Engineer: The target is Anopheles odorant-binding protein 2: MEQFRSECLRETGTTDDQIEQFNSPQSVQASHELRCYMYCMFRLHNVTRPNGELDLIDVYHAIPKQFNSIAMKVLAKCNKSTEPISDACERAYSHHRCWKETEPEHYHLF
The starting nanobody is: QVQLQESGGGLVQAGGSLRLSCAASGSNSSIEIGGWYRQAPGKQREFVAISYEDFALYAGSVKGRFTISRDNAKNTVYLQMNSLEPEDTAVYYCNVEIDDEEYWGQGTQVTVSA

Predicted structure:
């Protein structure tokens, strides 16, 4: 977990402060670097398909089991929110934004 | 106390179809998340399908052949299994969430003969 985080911070130029700011309850804004950080973390956690799309089964099983219902709720509401988006960083951000908007009290960017 | 009643298993020839049912009783609340897992002899339990409202996810090995559905009036989750193969032989377990509590069925045997 920390190794992937450190690698993705380095790869994208994202800072810890940007992650903490995005975890603020009122924030849904993300810089381009932070959006690419979100994609980097998906990639390193192996939750993307070979074509770069998010594998929702892998995402569901990567979430701790005590959050099963929250996970299914956010996936159900957010599964098609990125279909018109071709940029991988923008797709990753669209998922995270939708998850945060759907379950703000349980959302946390690592 | 919530109880789950599974039915619809049995013996079928390859290429055949079965429909599993999982009915919840003993609660005033509806199934929020309905799902199916299976376990073949000597193997770990594996994911088959899960649903929330009209959204569903399927294991790759069953996608296109199995369909999960529900009837909220009967508080029941179904698994329609078509084009069955011998590799689908397993004990099938329903798994549901009601009022943020998870429940597992006792399992129903599905046997697909060549």
């Amino acid at each position: 977990m920390e190794q992937f985080r450190s690698e993705c911070l380095r790869e994208t130029g994202t800072t810890d402060d940007q992650i903490e700011q995005f975890n603020s309850p009122q924030s849904v804004q993300a810089s381009h670097e932070l959006r690419c950080y979100m994609y980097c973390m998906f990639r390193l956690h192996n939750v993307t398909r070979p074509n770069g799309e998010l594998d929702l089964i892998d995402v569901y099983h990567a979430i701790p089991k005590q959050f099963n219902s929250i996970a299914m709720k956010v996936l159900a509401k957010c599964n098609k929110s990125t279909e018109p988006i071709s940029d991988a960083c923008e797709r990753a951000y669209s998922h995270h934004r939708c998850w945060k908007e759907t379950e703000p009290e349980h959302y946390h960017l690592f | 106390q919530v109880q789950l009643q599974e039915s619809g298993g049995g013996l079928v020839q390859a290429g055949g179809s079965l429909r599993l049912s999982c009915a919840a009783s003993g609660s005033n609340s509806s199934i929020e998340i309905g799902g199916w897992y299976r376990q073949a002899p000597g193997k770990q339990r594996e994911f088959v399908a899960i649903s929330y409202e009209d959204f569903a996810l399927y294991a790759g090995s069953v996608k296109g052949r199995f369909t999960i559905s529900r009837d909220n009036a009967k508080n029941t989750v179904y698994l329609q299994m078509n084009s069955l193969e011998p590799e689908d032989t397993a004990v099938y377990y329903c798994n549901v969430e009601i009022d943020d509590e998870e429940y597992w069925g006792q399992g129903t045997q599905v046997t697909v003969s060549a």

Analyst: Every structure and every effect on binding here comes from computation, not experiment.

Engineer: Numbering each chain sequentially, how is predicted binding affected by the nanobody mutations Y52F/F55N?

Analyst: Very negatively. Both sit in CDR2, where Tyr52 rests against the target's Met72, Lys73 and Ala76, and Phe55 against its Met72, Leu75, Ala76 and Asn79. The variant has no reliable pose. Small, polar asparagine seems ill suited to that largely nonpolar surface, but this step cannot separate the mutations.

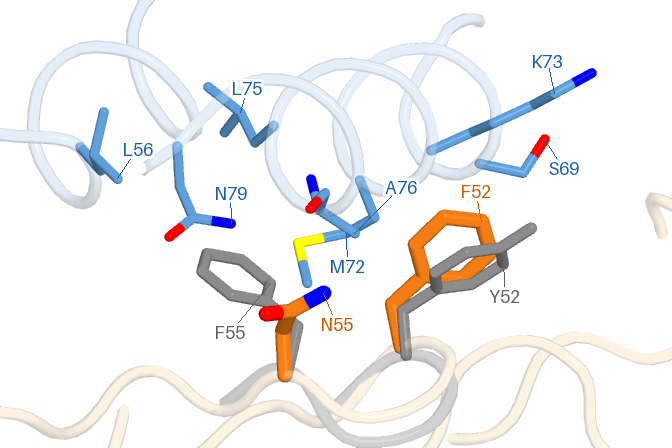
Y52F/F55N overlaid on the incumbent's pose near target Met72, Leu75 and Ala76, with old side chains gray, new ones orange and target residues blue. Throughout, dashed lines are the polar contacts of just the one model drawn; a bond that most other predictions lack is treated as absent in the text.

Engineer: With Y52F alone, would the modelled binder hold on more firmly?

Analyst: No, about as firmly as before. Phenylalanine keeps the target's Met72 and Lys73 while losing Ala76. The hydroxyl looks dispensable, which points to F55N as the main problem in the pair. The starting design remains the incumbent.

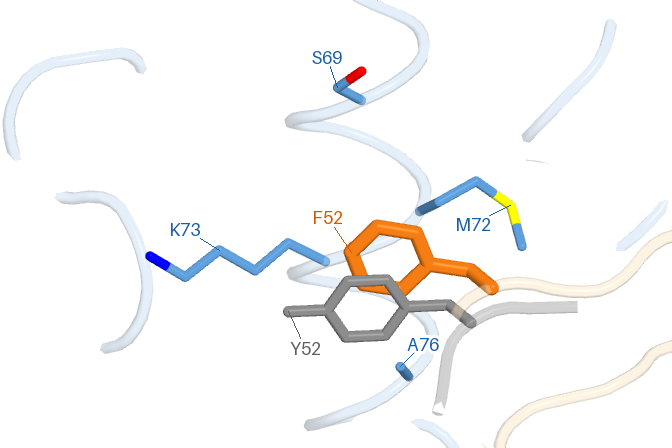
Y52F beside target Met72, Lys73 and Ala76.

Engineer: Suppose Y52M/L57F were introduced. What would happen to binding?

Analyst: It is predicted to weaken greatly. The binder's Leu57, also in CDR2, normally lies against the target's Leu56 and Ile57. Losing the ring at 52 or crowding that patch could be responsible, but no trustworthy pose emerges to distinguish them.

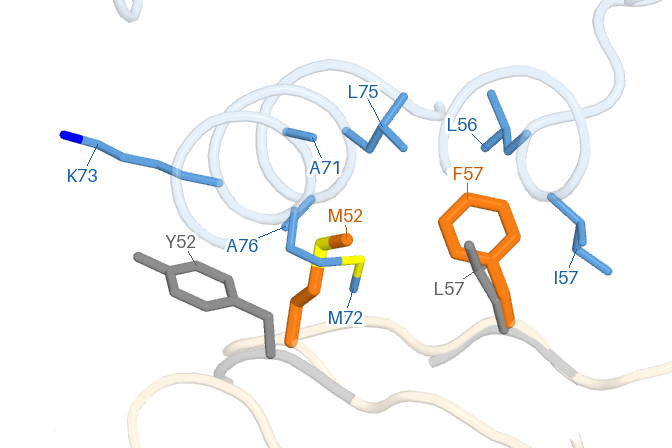
Y52M/L57F overlaid on the incumbent's pose near target Leu56, Ile57 and Met72.

Engineer: If I50L/Y58D were made, would binding suffer?

Analyst: No, it is predicted to hold steady, though in a different pose. In CDR2, Ile50 contacts the target's Tyr60 and Met72, whereas leucine meets Met72 and Ala76. Binder residue 58 only grazes the target's Ile57 either way, perhaps explaining why a charge is tolerated. Neither mutation is kept.

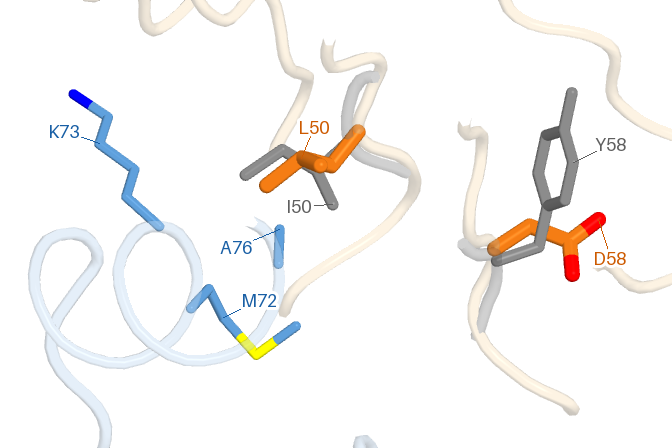
I50L/Y58D near target Met72, Lys73 and Ala76, with the old binder overlaid on the new pose.

Engineer: Would you expect S51G to destabilise the complex?

Analyst: No, predicted stability stays about the same. This CDR2 position just brushes the target's Met72 as serine or glycine, so the serine side chain probably contributes little. The incumbent stands.

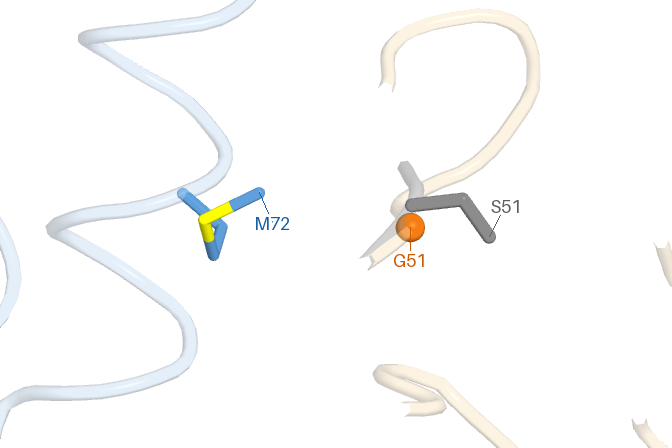
S51G beside target Met72.

Engineer: Does F55M improve binding, or is it a liability?

Analyst: It's a predicted liability. Methionine reaches the same target residues as Phe55, and the binder's Glu32, Glu97 and Asp100 even gain salt bridges to the target's Lys73. The contacts don't explain the loss, though a flexible chain may cover this helical surface less well than a flat ring.

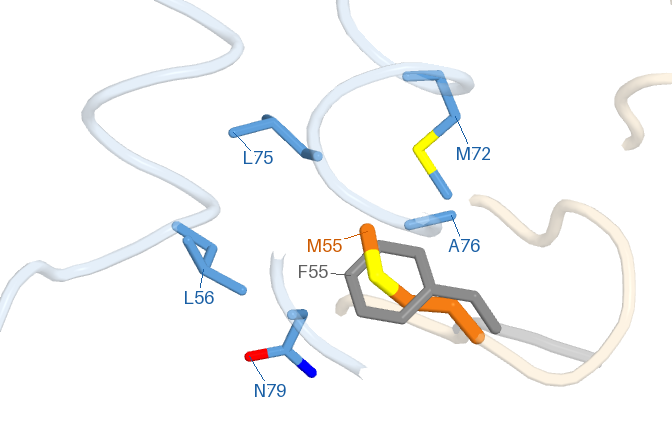
F55M among target Met72, Leu75, Ala76 and Asn79.

Engineer: How is predicted binding affected by E102T?

Analyst: Negatively. In CDR3, both glutamate and threonine make only glancing contact with the target's Asn68, so direct contacts offer no explanation. Removing a negative charge near the target's Lys65 may matter.

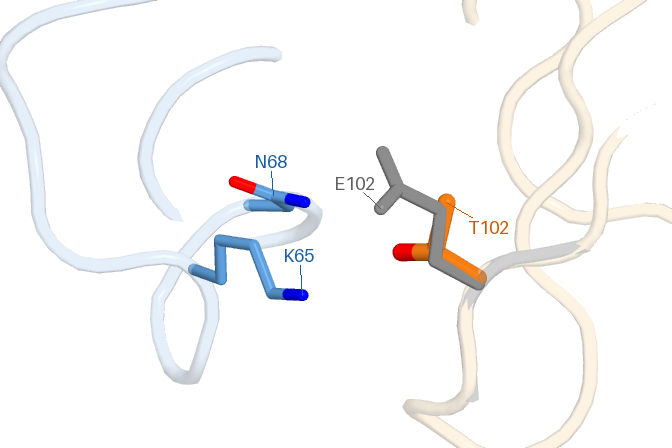
E102T near target Lys65 and Asn68, with the old binder overlaid on the new pose.

Engineer: With Y52R, would the modelled binder grip more firmly?

Analyst: No, far less firmly, and no dependable pose is found. Arginine would put a positive charge where the ring lay against the target's Met72 and Lys73, plausibly spoiling the packing and repelling the lysine.

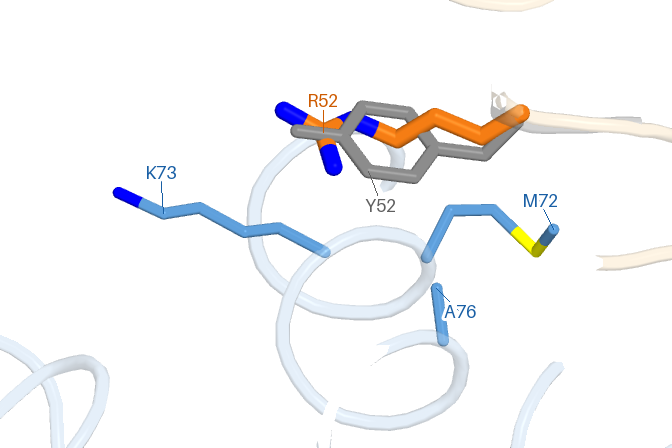
Y52R overlaid on the incumbent's pose near target Met72, Lys73 and Ala76.

Engineer: Suppose S51F were introduced. What would happen?

Analyst: Predicted binding weakens. Phenylalanine skims the target's Met72 just as serine does, so the contacts leave this unexplained. Since glycine is tolerated, I infer that bulk here disturbs CDR2.

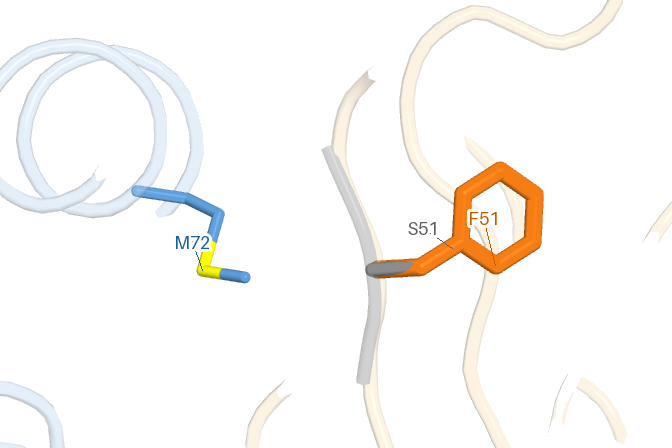
S51F beside target Met72.

Engineer: If Y52M/L57I were made, would binding suffer?

Analyst: Yes, severely in the prediction, with no credible pose to show how the binder's contacts around target Met72 and Ile57 change. Both pairs containing Y52M fare badly, casting suspicion on the lost ring, but each also replaces the binder's Leu57.

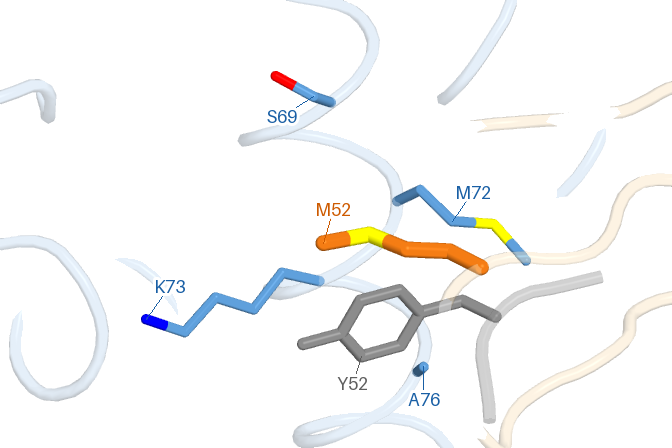
Y52M, from the Y52M/L57I pair, near target Met72, Lys73 and Ala76.

Engineer: Would you expect E97T to destabilise the complex?

Analyst: No, the complex is predicted to be stabilised. Glu97 in CDR3 hydrogen-bonds to the target's Ser69, which threonine hardly touches, so no added contact at this position explains the gain. A shorter, neutral side chain may be easier to accommodate at the interface. E97T joins the incumbent.

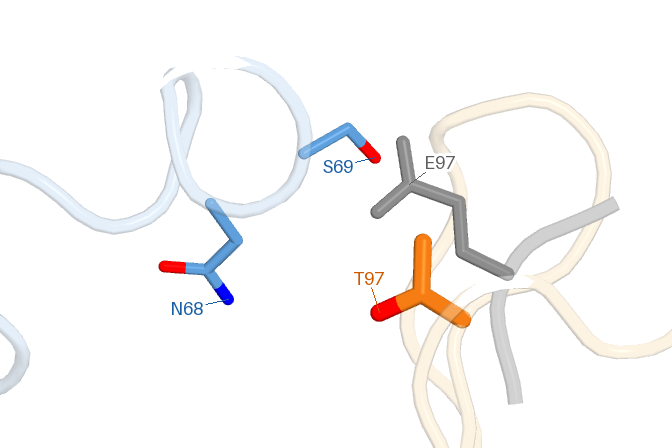
E97T beside target Asn68 and Ser69.

Engineer: Does Y52D improve binding, or is it a liability?

Analyst: It's a liability in the model. Aspartate retains the target's Met72 but loses Lys73 and Ala76. Although its charge complements lysine, no salt bridge appears, which suggests that the ring's broad surface matters more.

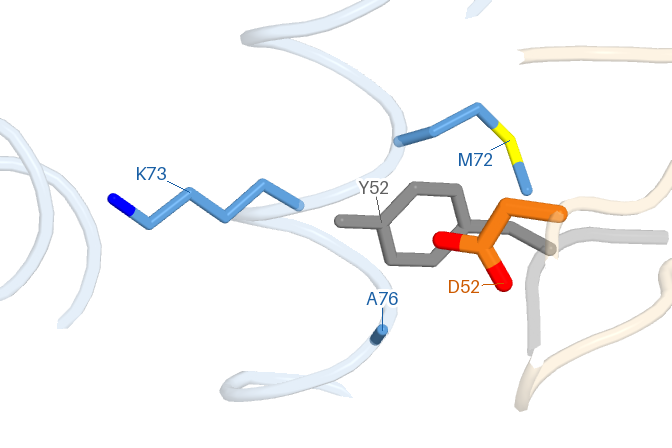
Y52D near target Met72, Lys73 and Ala76.

Engineer: How is predicted binding affected by I33V/D100A?

Analyst: Positively. In CDR1, Ile33 contacts the target's Asn68 and Met72, while the smaller valine contacts Ser69 and Met72. In CDR3, Asp100 has a hydrogen bond to target Ser69 in the incumbent; alanine gives that up and merely grazes Gln66.

Meanwhile, the binder's Glu32 settles against target Ser69, and its Thr97 gains packing and a hydrogen bond with target Asn68. Trimming may let these loops seat better, though neither mutation can be credited alone. Both join E97T in the incumbent.

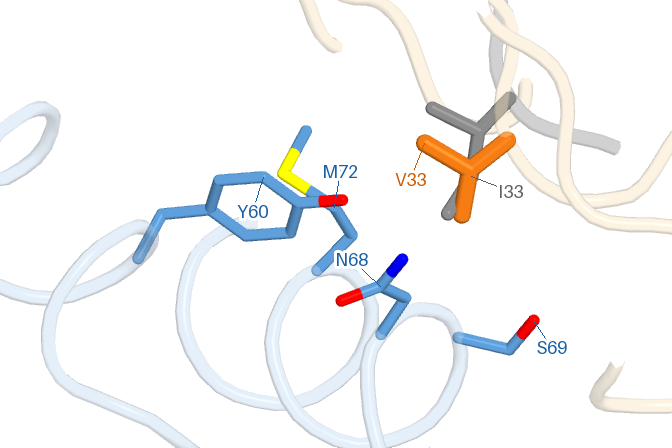
I33V, from the I33V/D100A pair, near target Asn68, Ser69 and Met72.

Engineer: With F55W, would the modelled binder hold on more firmly?

Analyst: No, about as firmly. Tryptophan preserves the contacts with target Met72, Leu75, Ala76 and Asn79, and also reaches Leu56. A larger ring apparently fits without adding a clear benefit, so Phe55 stays.

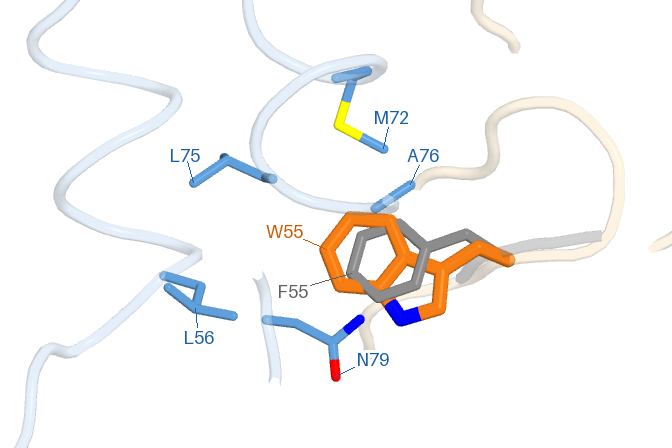
F55W among target Leu56, Met72, Leu75, Ala76 and Asn79.

Engineer: Suppose I50V/F55Y were introduced. What would happen to binding?

Analyst: Little change is predicted. Valine still meets the target's Tyr60 and Met72, and tyrosine covers the same residues as Phe55, consistent with both retaining the original chemistry. The incumbent's salt bridge from binder Glu102 to target Lys65 disappears without an evident net cost. Neither mutation is carried forward.

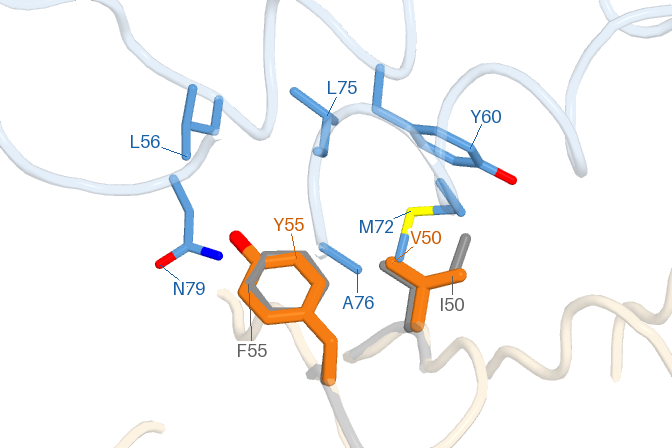
I50V/F55Y near target Tyr60, Met72, Leu75 and Ala76.

Engineer: If F55I were made, would binding suffer?

Analyst: Yes, predicted binding drops sharply. Isoleucine keeps the target's Ala76 but loses Met72, Leu75 and Asn79. New contacts from binder Val33 to target Asn68 and binder Glu102 to target Lys65 don't compensate. Hydrophobicity alone seems insufficient without a ring's reach and flat face.

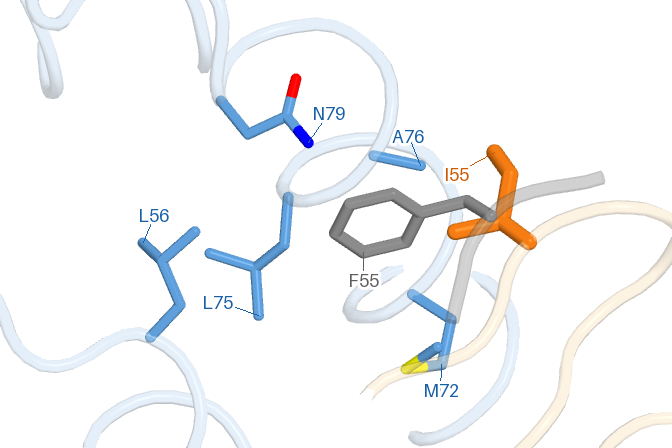
F55I near target Met72, Leu75, Ala76 and Asn79.

Engineer: Which design comes out best overall?

Analyst: The incumbent carrying I33V/E97T/D100A. It is predicted to bind far better than the start, with moderate confidence in its modelled interface.

Its sequence is: QVQLQESGGGLVQAGGSLRLSCAASGSNSSIEVGGWYRQAPGKQREFVAISYEDFALYAGSVKGRFTISRDNAKNTVYLQMNSLEPEDTAVYYCNVTIDAEEYWGQGTQVTVSA

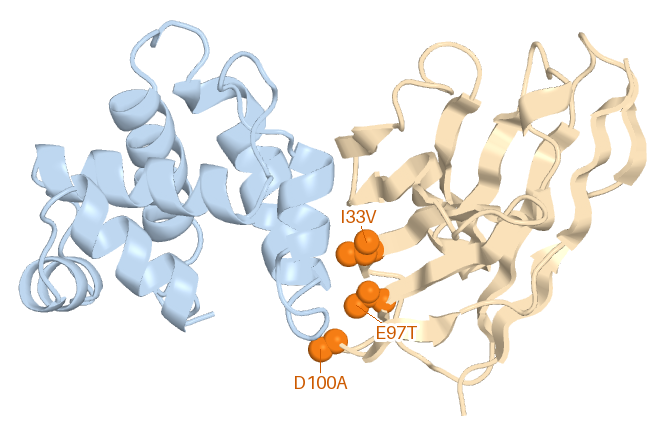
The final complex, with the target pale blue, the binder pale orange and side chains that differ from the start as orange spheres.

Engineer: What does this target want from a binder?

Analyst: The predictions favor nonpolar coverage of the helical surface around the target's Met72, especially by aromatic rings at binder positions 52 and 55. Tyrosine or phenylalanine serves at 52, and phenylalanine, tryptophan or tyrosine at 55. Aliphatic residues at binder positions 33 and 50 also meet Met72. The binder's Leu57 covers target Leu56 and Ile57, while its framework Phe47 and Tyr37 engage target His61, although none of these is tested alone.

Near the target's Asn68 and Ser69, the predictions favor smaller, uncharged binder side chains: threonine at 97, and valine at 33 together with alanine at 100. They also favor keeping binder Glu102 near target Lys65, though the salt bridge itself may be dispensable. They disfavor charge at binder position 52, nonaromatic residues at 55 and bulk at 51.